# Edits to a nanobody against a Chryseobacterium DUF6876 protein

The binder covers a surface of the DUF6876 domain-containing protein from Chryseobacterium that consists mostly of β-strand residues, together with nearby loops and a small part of a helix. Hydrophobic methionine and isoleucine side chains lie among charged ones, and exposed backbone groups offer partners for hydrogen bonds.

Target sequence: MISNKHTKIKNSANDLYDIYTFPDKLYEYKEGHKMTEGINNIAVYENCFWLLDLILNQQDYPGLDCEVQNWELQKIENGLFDLSCSRENKMIIHEVKGLQTGFYFDDFTIMKKGNIFCLPIEKELY

Starting nanobody (VHH) sequence: QVQLQESGGGLVQAGGSLRLSCTTSGFTPSSYNTSWFRQAPGEEREFVGAINASGDITDYADSVKGRFTISRDNAKNTFYLQMNSLKTEDTAVYYCARFDGEYAGGSSWVWGQGTQVTVSS

Computed backbone of the complex, before any changes:
């Protein structure tokens, strides 16, 4: 329904986790990738390592051979989410629709810069 | 019923220019992100550039920035790739595409048939 004016409050994971990012220690992940401590924290606390895995599984699709990827997980309704990727300038060029997950928040944005997963507030560090 | 048809490919000398067209039917180009890709023999399909639905944001692969320009004519349901300062490494089949999004297994582009561009030295 909304995107209508009656959808008033988004409960963004970034509002909680971007504020509490700690010193930049890089953790090893899969397929030669690394993640910041901030990514590790939300992946552990919100049980969303599956999101990192899904992003890695998409990398062979056309248009994702870029250095900077902005991935947004967006709630469509309870238990149903869409995941989209934009290149550096916010044009969406890839999407995985209809994801069934119990992710708590209404949205969550992860950046992938080369082989590093990081939070938007960390974008200038890598 | 959604269709994209590329045209304007051909043989051109290095340093030259060429304009590709993508004529569309079955959708309104201003409602979708659209893109150009290319594929040389034995290589994977490579992103060239894209224009968003509203037309105010464009993006280009680093290899073509400053040389290629995407534009759109909504009245003609056509979008274009202007290619300047062509190099032999630009030789490829060029595809136009519309962003479509798919459930489970990832989004992909709906493709045209392709048009050959050959840049000779």
């Amino acid at each position: 329904m909304i995107s209508n004016k009656h959808t008033k409050i988004k409960n963004s994971a970034n509002d909680l986790y971007d504020i509490y990012t700690f010193p930049d220690k890089l953790y090893e992940y899969k397929e030669g990738h690394k993640m910041t401590e901030g990514i590790n924290n939300i992946a552990v606390y919100e049980n969303c390592f599956w999101l990192l895995d899904l992003i890695l599984n998409q990398q062979d699709y056309p248009g994702l051979d870029c250095e900077v990827q902005n991935w947004e997980l967006q709630k469509i309704e309870n238990g149903l989410f869409d995941l989209s990727c934009s290149r550096e300038n916010k044009m969406i060029i890839h999407e995985v629709k209809g994801l069934q997950t119990g992710f708590y928040f209404d949205d969550f944005t992860i950046m992938k810069k080369g082989n590093i997963f990081c939070l938007p507030i960390e974008k200038e560090l890598y | 019923q959604v269709q994209l048809q590329e045209s304007g490919g051909g043989l051109v000398q290095a340093g030259g220019s060429l304009r590709l067209s993508c004529t569309t039917s079955g959708f309104t180009p201003s409602s979708y992100n659209t893109s150009w890709f290319r594929q040389a023999p034995g290589e994977e399909r490579e992103f060239v550039g894209a224009i968003n639905a509203s037309g105010d944001i464009t993006d280009y692969a680093d290899s073509v920035k400053g040389r290629f320009t995407i534009s759109r004519d909504n009245a003609k349901n056509t979008f274009y790739l202007q290619m300047n300062s062509l190099k032999t490494e630009d030789t490829a089949v060029y595809y136009c595409a519309r962003f479509d999004g798919e459930y489970a297994g990832g989004s992909s582009w709906v493709w045209g048939q392709g048009t050959q561009v050959t840049v000779s030295s």

Residues are numbered sequentially along each chain, without an antibody numbering scheme. All structures and binding changes described here are computed by a model, not measured. Each trial modifies the best design so far, called the template, and is compared with it.

## Thr58Ala

Thr58Ala, applied to the starting binder, yields a much looser predicted complex. In the template, this CDR2 threonine hydrogen-bonds through its backbone to the target's Asn89. The variant cannot be placed reliably on the target. Because alanine retains the same backbone groups, the known contact does not explain the loss.

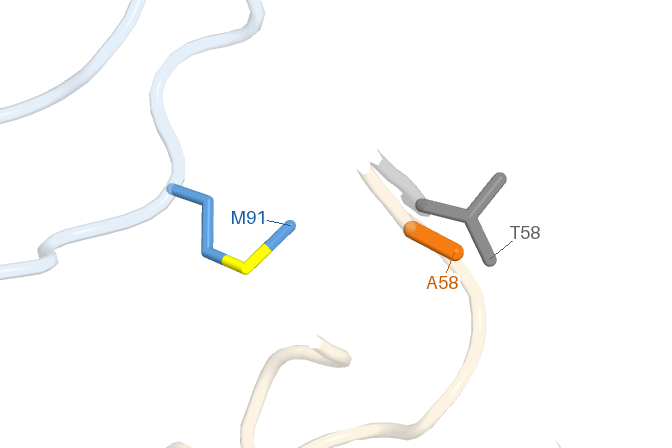
Thr58Ala is shown near target Met91, with the old side chain in gray, the new one in orange and the target in blue. Throughout, dashed lines are the polar contacts of just the one model drawn; the text counts only contacts that most of the models share.

## Ile57Ser

For this binder, Ile57Ser is predicted to hinder binding severely. Ile57, also in CDR2, rests against the target's Asn89 and Met91, whereas the serine variant has no dependable bound arrangement. A small polar side chain probably cannot replace the hydrophobic cover that isoleucine gives the methionine.

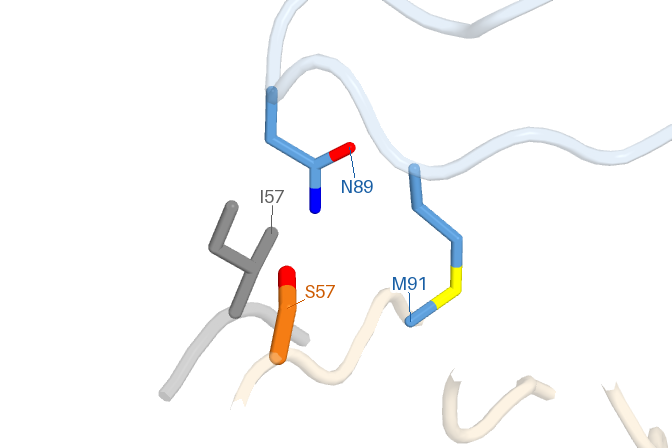
Ile57Ser is shown with target Asn89 and Met91.

## Asp59His

The model suggests that Asp59His leaves affinity far lower than before. Asp59 of CDR2 lies against the target's Arg87 and Asn89 and forms a salt bridge with the arginine. The histidine's contacts are uncertain, but a larger, mostly uncharged ring would be expected to forfeit that charge pairing.

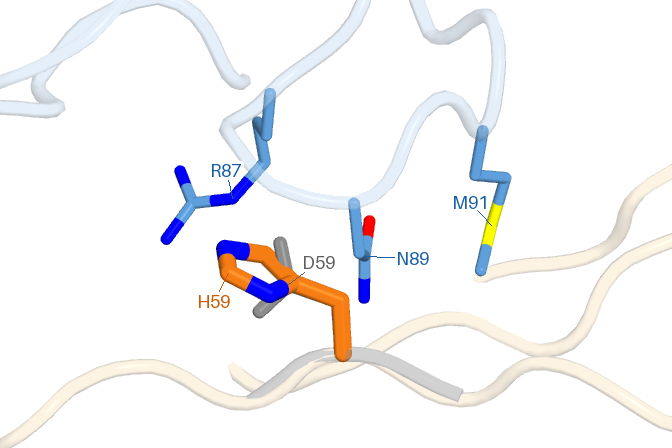
Asp59His is laid onto the template's pose beside target Arg87, Asn89 and Met91.

## Asp59Asn

Asp59Asn yields what is predicted to be a much looser binder, again without a trustworthy pose. Asparagine keeps roughly the size of aspartate and can still form hydrogen bonds, but it is neutral. Together, the two substitutions suggest that the negative charge facing the target's Arg87 is what matters here.

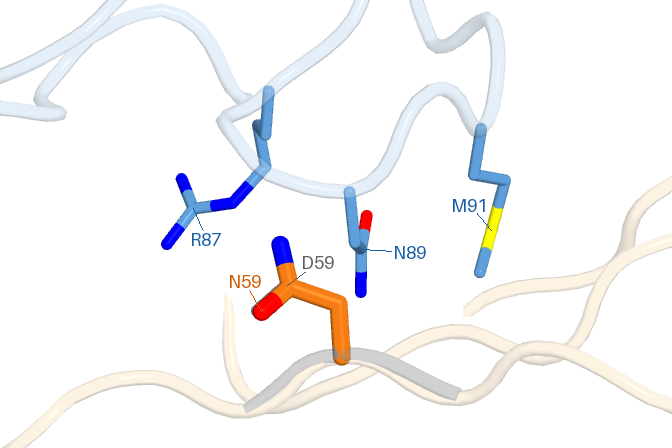
Asp59Asn is laid onto the template's pose beside target Arg87, Asn89 and Met91.

## Gly106Phe

Gly106Phe hinders modelled binding, though less severely than the preceding edits. This CDR3 glycine only grazes the target's Tyr61, and the position of the phenylalanine variant is unresolved. The ring may fit poorly in this version of the loop, but so faint a contact does not establish a cause.

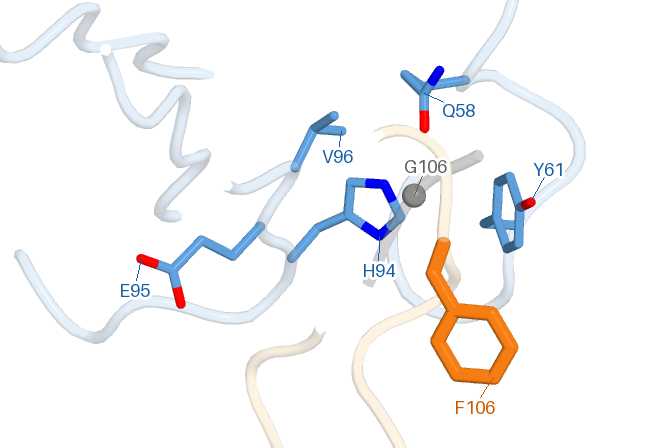
Gly106Phe is shown with target Gln58, Tyr61, His94, Glu95 and Val96.

## Gly101Tyr and Tyr103His

The model suggests that Gly101Tyr with Tyr103His, both in CDR3, leaves affinity far below the template's. Gly101 brushes the target's Glu95, while Tyr103 has no persistent partner. The variant yields no reliable complex. Crowding by the new tyrosine is plausible, although the effects of the two edits cannot be separated.

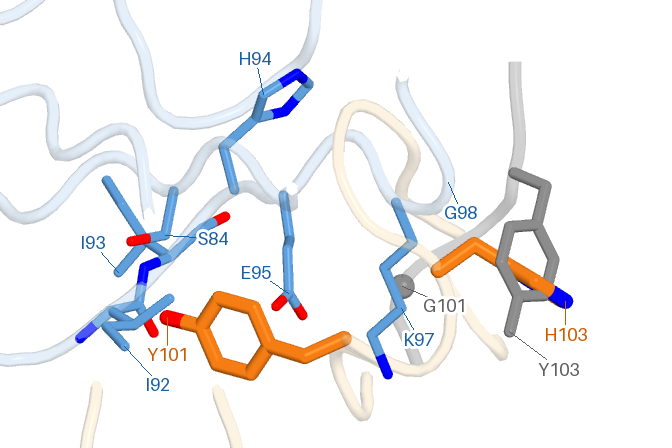
Gly101Tyr and Tyr103His are laid onto the template's pose near target Ser84, Ile92 to Glu95, Lys97 and Gly98.

## Phe99Trp

Phe99Trp yields a much looser binder in the prediction. Phe99 of CDR3 lies along the target strand from Ile92 to Glu95. With tryptophan, no bound orientation is convincing, possibly because the larger indole cannot fit against the strand. The starting design remains the template.

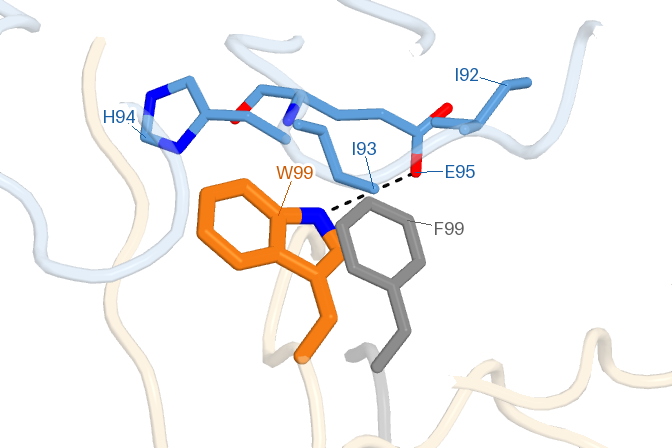
Phe99Trp is shown with target Ile92, Ile93, His94 and Glu95.

## Phe99Leu

For this binder, Phe99Leu is predicted to help binding greatly, and the variant becomes the template. Leucine keeps the contacts with the target's Ile92 and Glu95 but gives up those with Ile93 and His94. Taken with the tryptophan result, this suggests that a compact aliphatic side chain fits the strand better than an aromatic ring. Touching more residues need not mean fitting better.

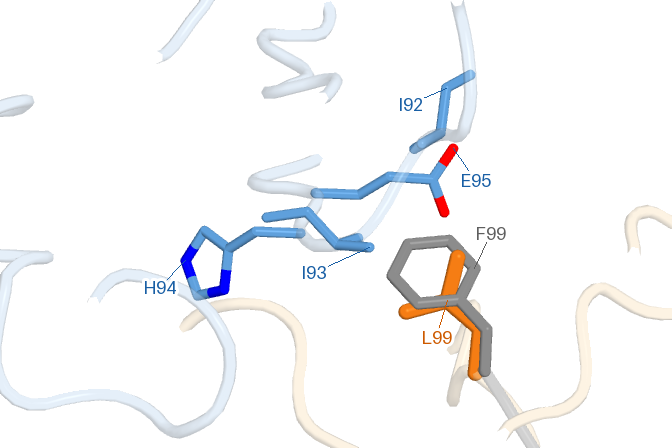
Phe99Leu is shown with target Ile92, Ile93, His94 and Glu95.

## Asn33Ile

According to the model, Asn33Ile leaves affinity far lower than before. Asn33 in CDR1 hydrogen-bonds to the backbone of the target's Ile92, and the variant cannot be positioned with confidence. An isoleucine side chain cannot make that bond, so this site appears to need a polar group despite its hydrophobic surroundings.

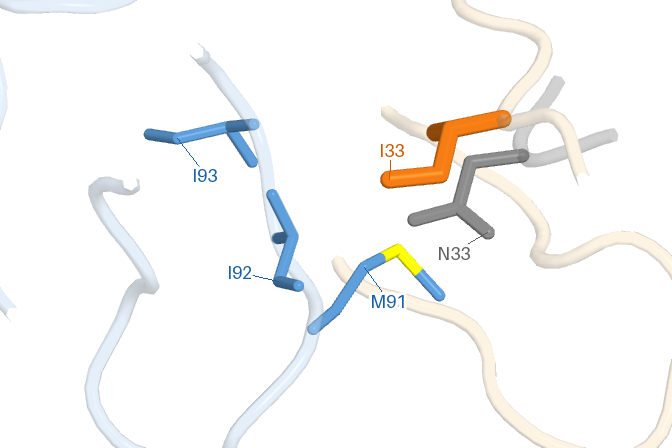
Asn33Ile is shown with target Met91, Ile92 and Ile93.

## Ala50Phe

Ala50Phe, applied to the template, is expected to yield a much looser binder. The methyl group of this CDR2 alanine sits against the target's Met91. No credible pose emerges with phenylalanine, whose ring probably exceeds the available space.

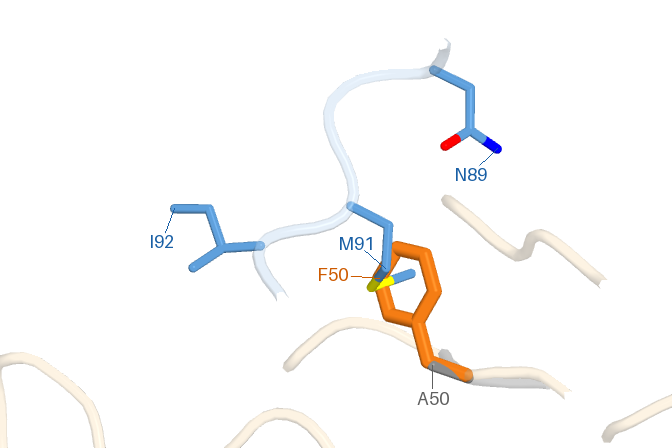
Ala50Phe is laid onto the template's pose beside target Asn89, Met91 and Ile92.

## Ala50Gly and Gly101Ala

Together, Ala50Gly and Gly101Ala are predicted to be about binding-neutral, and neither is carried forward. Gly50 retains only a glancing contact with the target's Met91, which also loses touch with binder Asn52. Meanwhile, Ala101 settles against target Glu95 and Lys97, which glycine only skimmed.

Elsewhere, binder Leu99 gains contact with target Ile93. Binder Trp109 meets target Pro62 and moves its hydrogen bond from the backbone of Ile93 to that of Pro62. Gains in CDR3 may offset losses around the methionine, but neither edit is tested alone.

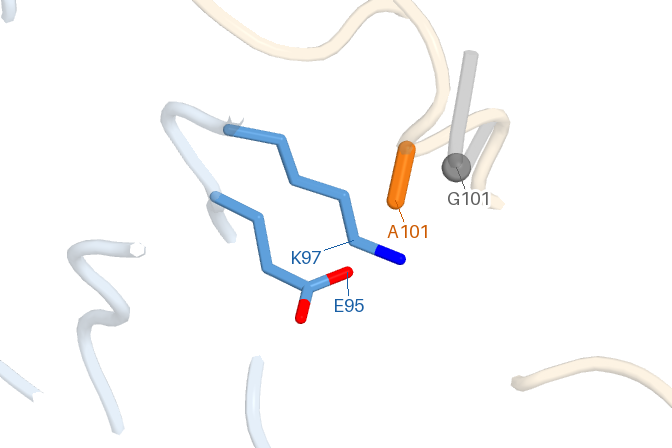
Gly101Ala is shown with target Glu95 and Lys97.

## Gly101Ser and Ala104Gly

The model suggests that Gly101Ser with Ala104Gly leaves affinity higher than before, and both enter the template. Where Gly101 scarcely reached the target's Glu95 and Lys97, serine lies against both and hydrogen-bonds to the glutamate. CDR3 position 104, previously without a stable contact, forms a backbone-to-backbone hydrogen bond with Lys97.

Binder Ser107 gains a hydrogen bond to target His94, Leu99 exchanges target Glu95 for Ile93, and Trp109 transfers its hydrogen bond from the target backbone at Ile93 to Pro62. A small hydroxyl-bearing side chain and a flexible glycine may let the loop follow the strand more closely, although the credit belongs to the pair.

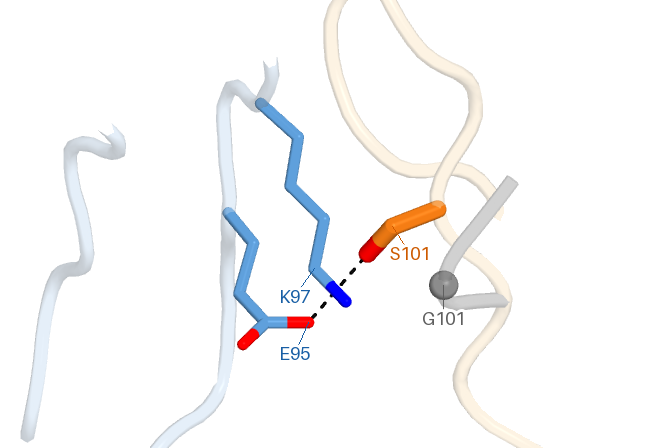
Gly101Ser is shown with target Glu95 and Lys97.

## Gly106Pro

Gly106Pro yields a tighter predicted binder and is carried forward. In this template, Gly106 makes only faint contact with the target's Gln58, Tyr61 and His94 to Val96. Proline rests against Tyr61, while binder Tyr103 reaches target Leu80 and binder Gly105 adds a backbone-to-backbone hydrogen bond with target Lys97. Proline restricts backbone rotation and may hold CDR3 in a shape suited to the strand.

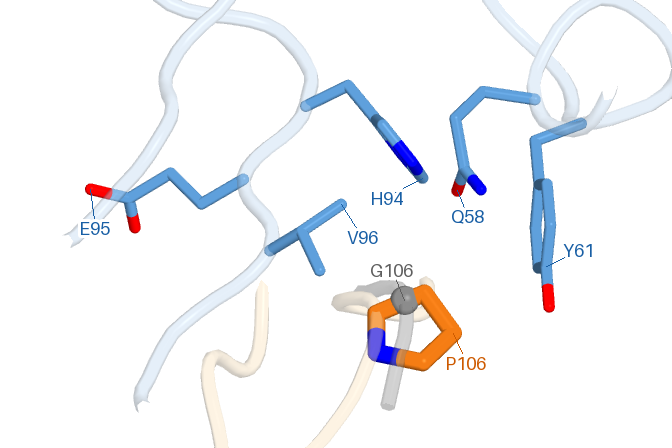
Gly106Pro is shown with target Gln58, Tyr61, His94, Glu95 and Val96.

## Asn52Tyr

For this binder, Asn52Tyr greatly hinders computed binding. Asn52 of CDR2 adjoins the target's Met91, and the tyrosine variant has no well-defined placement. As at position 50, an aromatic ring probably overfills the space around the methionine.

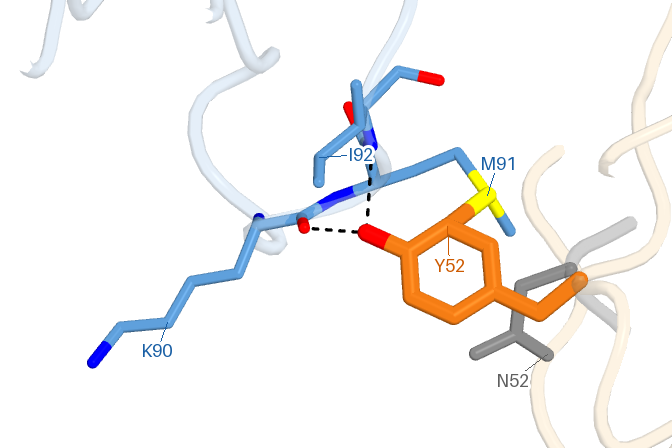
Asn52Tyr is shown with target Lys90, Met91 and Ile92.

## Pro106Trp

The model suggests that Pro106Trp leaves affinity about where it was, so the template keeps proline. In place of proline's contact with target Tyr61, tryptophan spreads across the target's Leu54, Gln58, Trp71 and His94 to Val96. Binder Trp109 now touches and hydrogen-bonds to Tyr61, and binder Ser101 leans on Glu95, but the backbone bond between binder Gly105 and target Lys97 disappears.

Broader packing may thus compensate for poorer backbone pairing. Since tryptophan is tolerated, size alone cannot explain the phenylalanine result, which arises in a different CDR3 background.

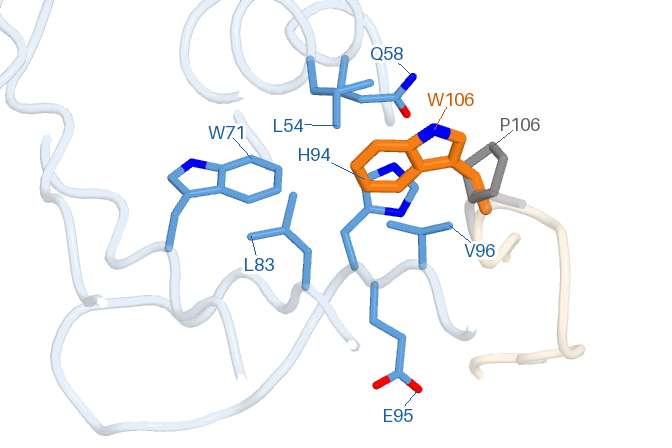
Pro106Trp is shown with target Leu54, Gln58, Trp71, Leu83 and His94 to Val96.

## The final design and what the target favors

The best design carries Phe99Leu, Gly101Ser, Ala104Gly and Gly106Pro. It is predicted to bind far better than the starting design, and its interface is modelled with confidence.

Final sequence: QVQLQESGGGLVQAGGSLRLSCTTSGFTPSSYNTSWFRQAPGEEREFVGAINASGDITDYADSVKGRFTISRDNAKNTFYLQMNSLKTEDTAVYYCARLDSEYGGPSSWVWGQGTQVTVSS

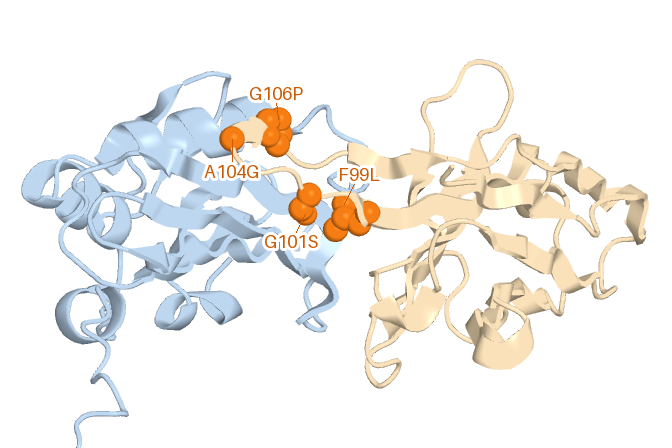
The whole final complex is shown with the target in pale blue, the binder in pale orange and the side chains that differ from the start as orange spheres.

The predictions favor a binder that fits closely around the target's Met91, with a small residue at position 50, a modest one such as asparagine at 52 and a hydrophobic one at 57. They also favor a negative charge at 59 opposite target Arg87, a side chain at 33 that can hydrogen-bond to the backbone of target Ile92 and, for unclear reasons, threonine over alanine at 58. Binder Phe37, Trp109 and Trp111 cover target Pro62, and binder Phe47 meets Arg87, although no edit tests these positions.

In CDR3, the predictions favor leucine at 99, serine at 101 paired with glycine at 104, and proline at 106, where tryptophan does about as well. The final loop hydrogen-bonds to the target's backbone at Glu95 and Lys97. The changes to avoid, on these predictions, are aromatic rings at binder positions 50, 52 and 99, a small polar residue at 57, and loss of the charge at 59 or the hydrogen bond at 33.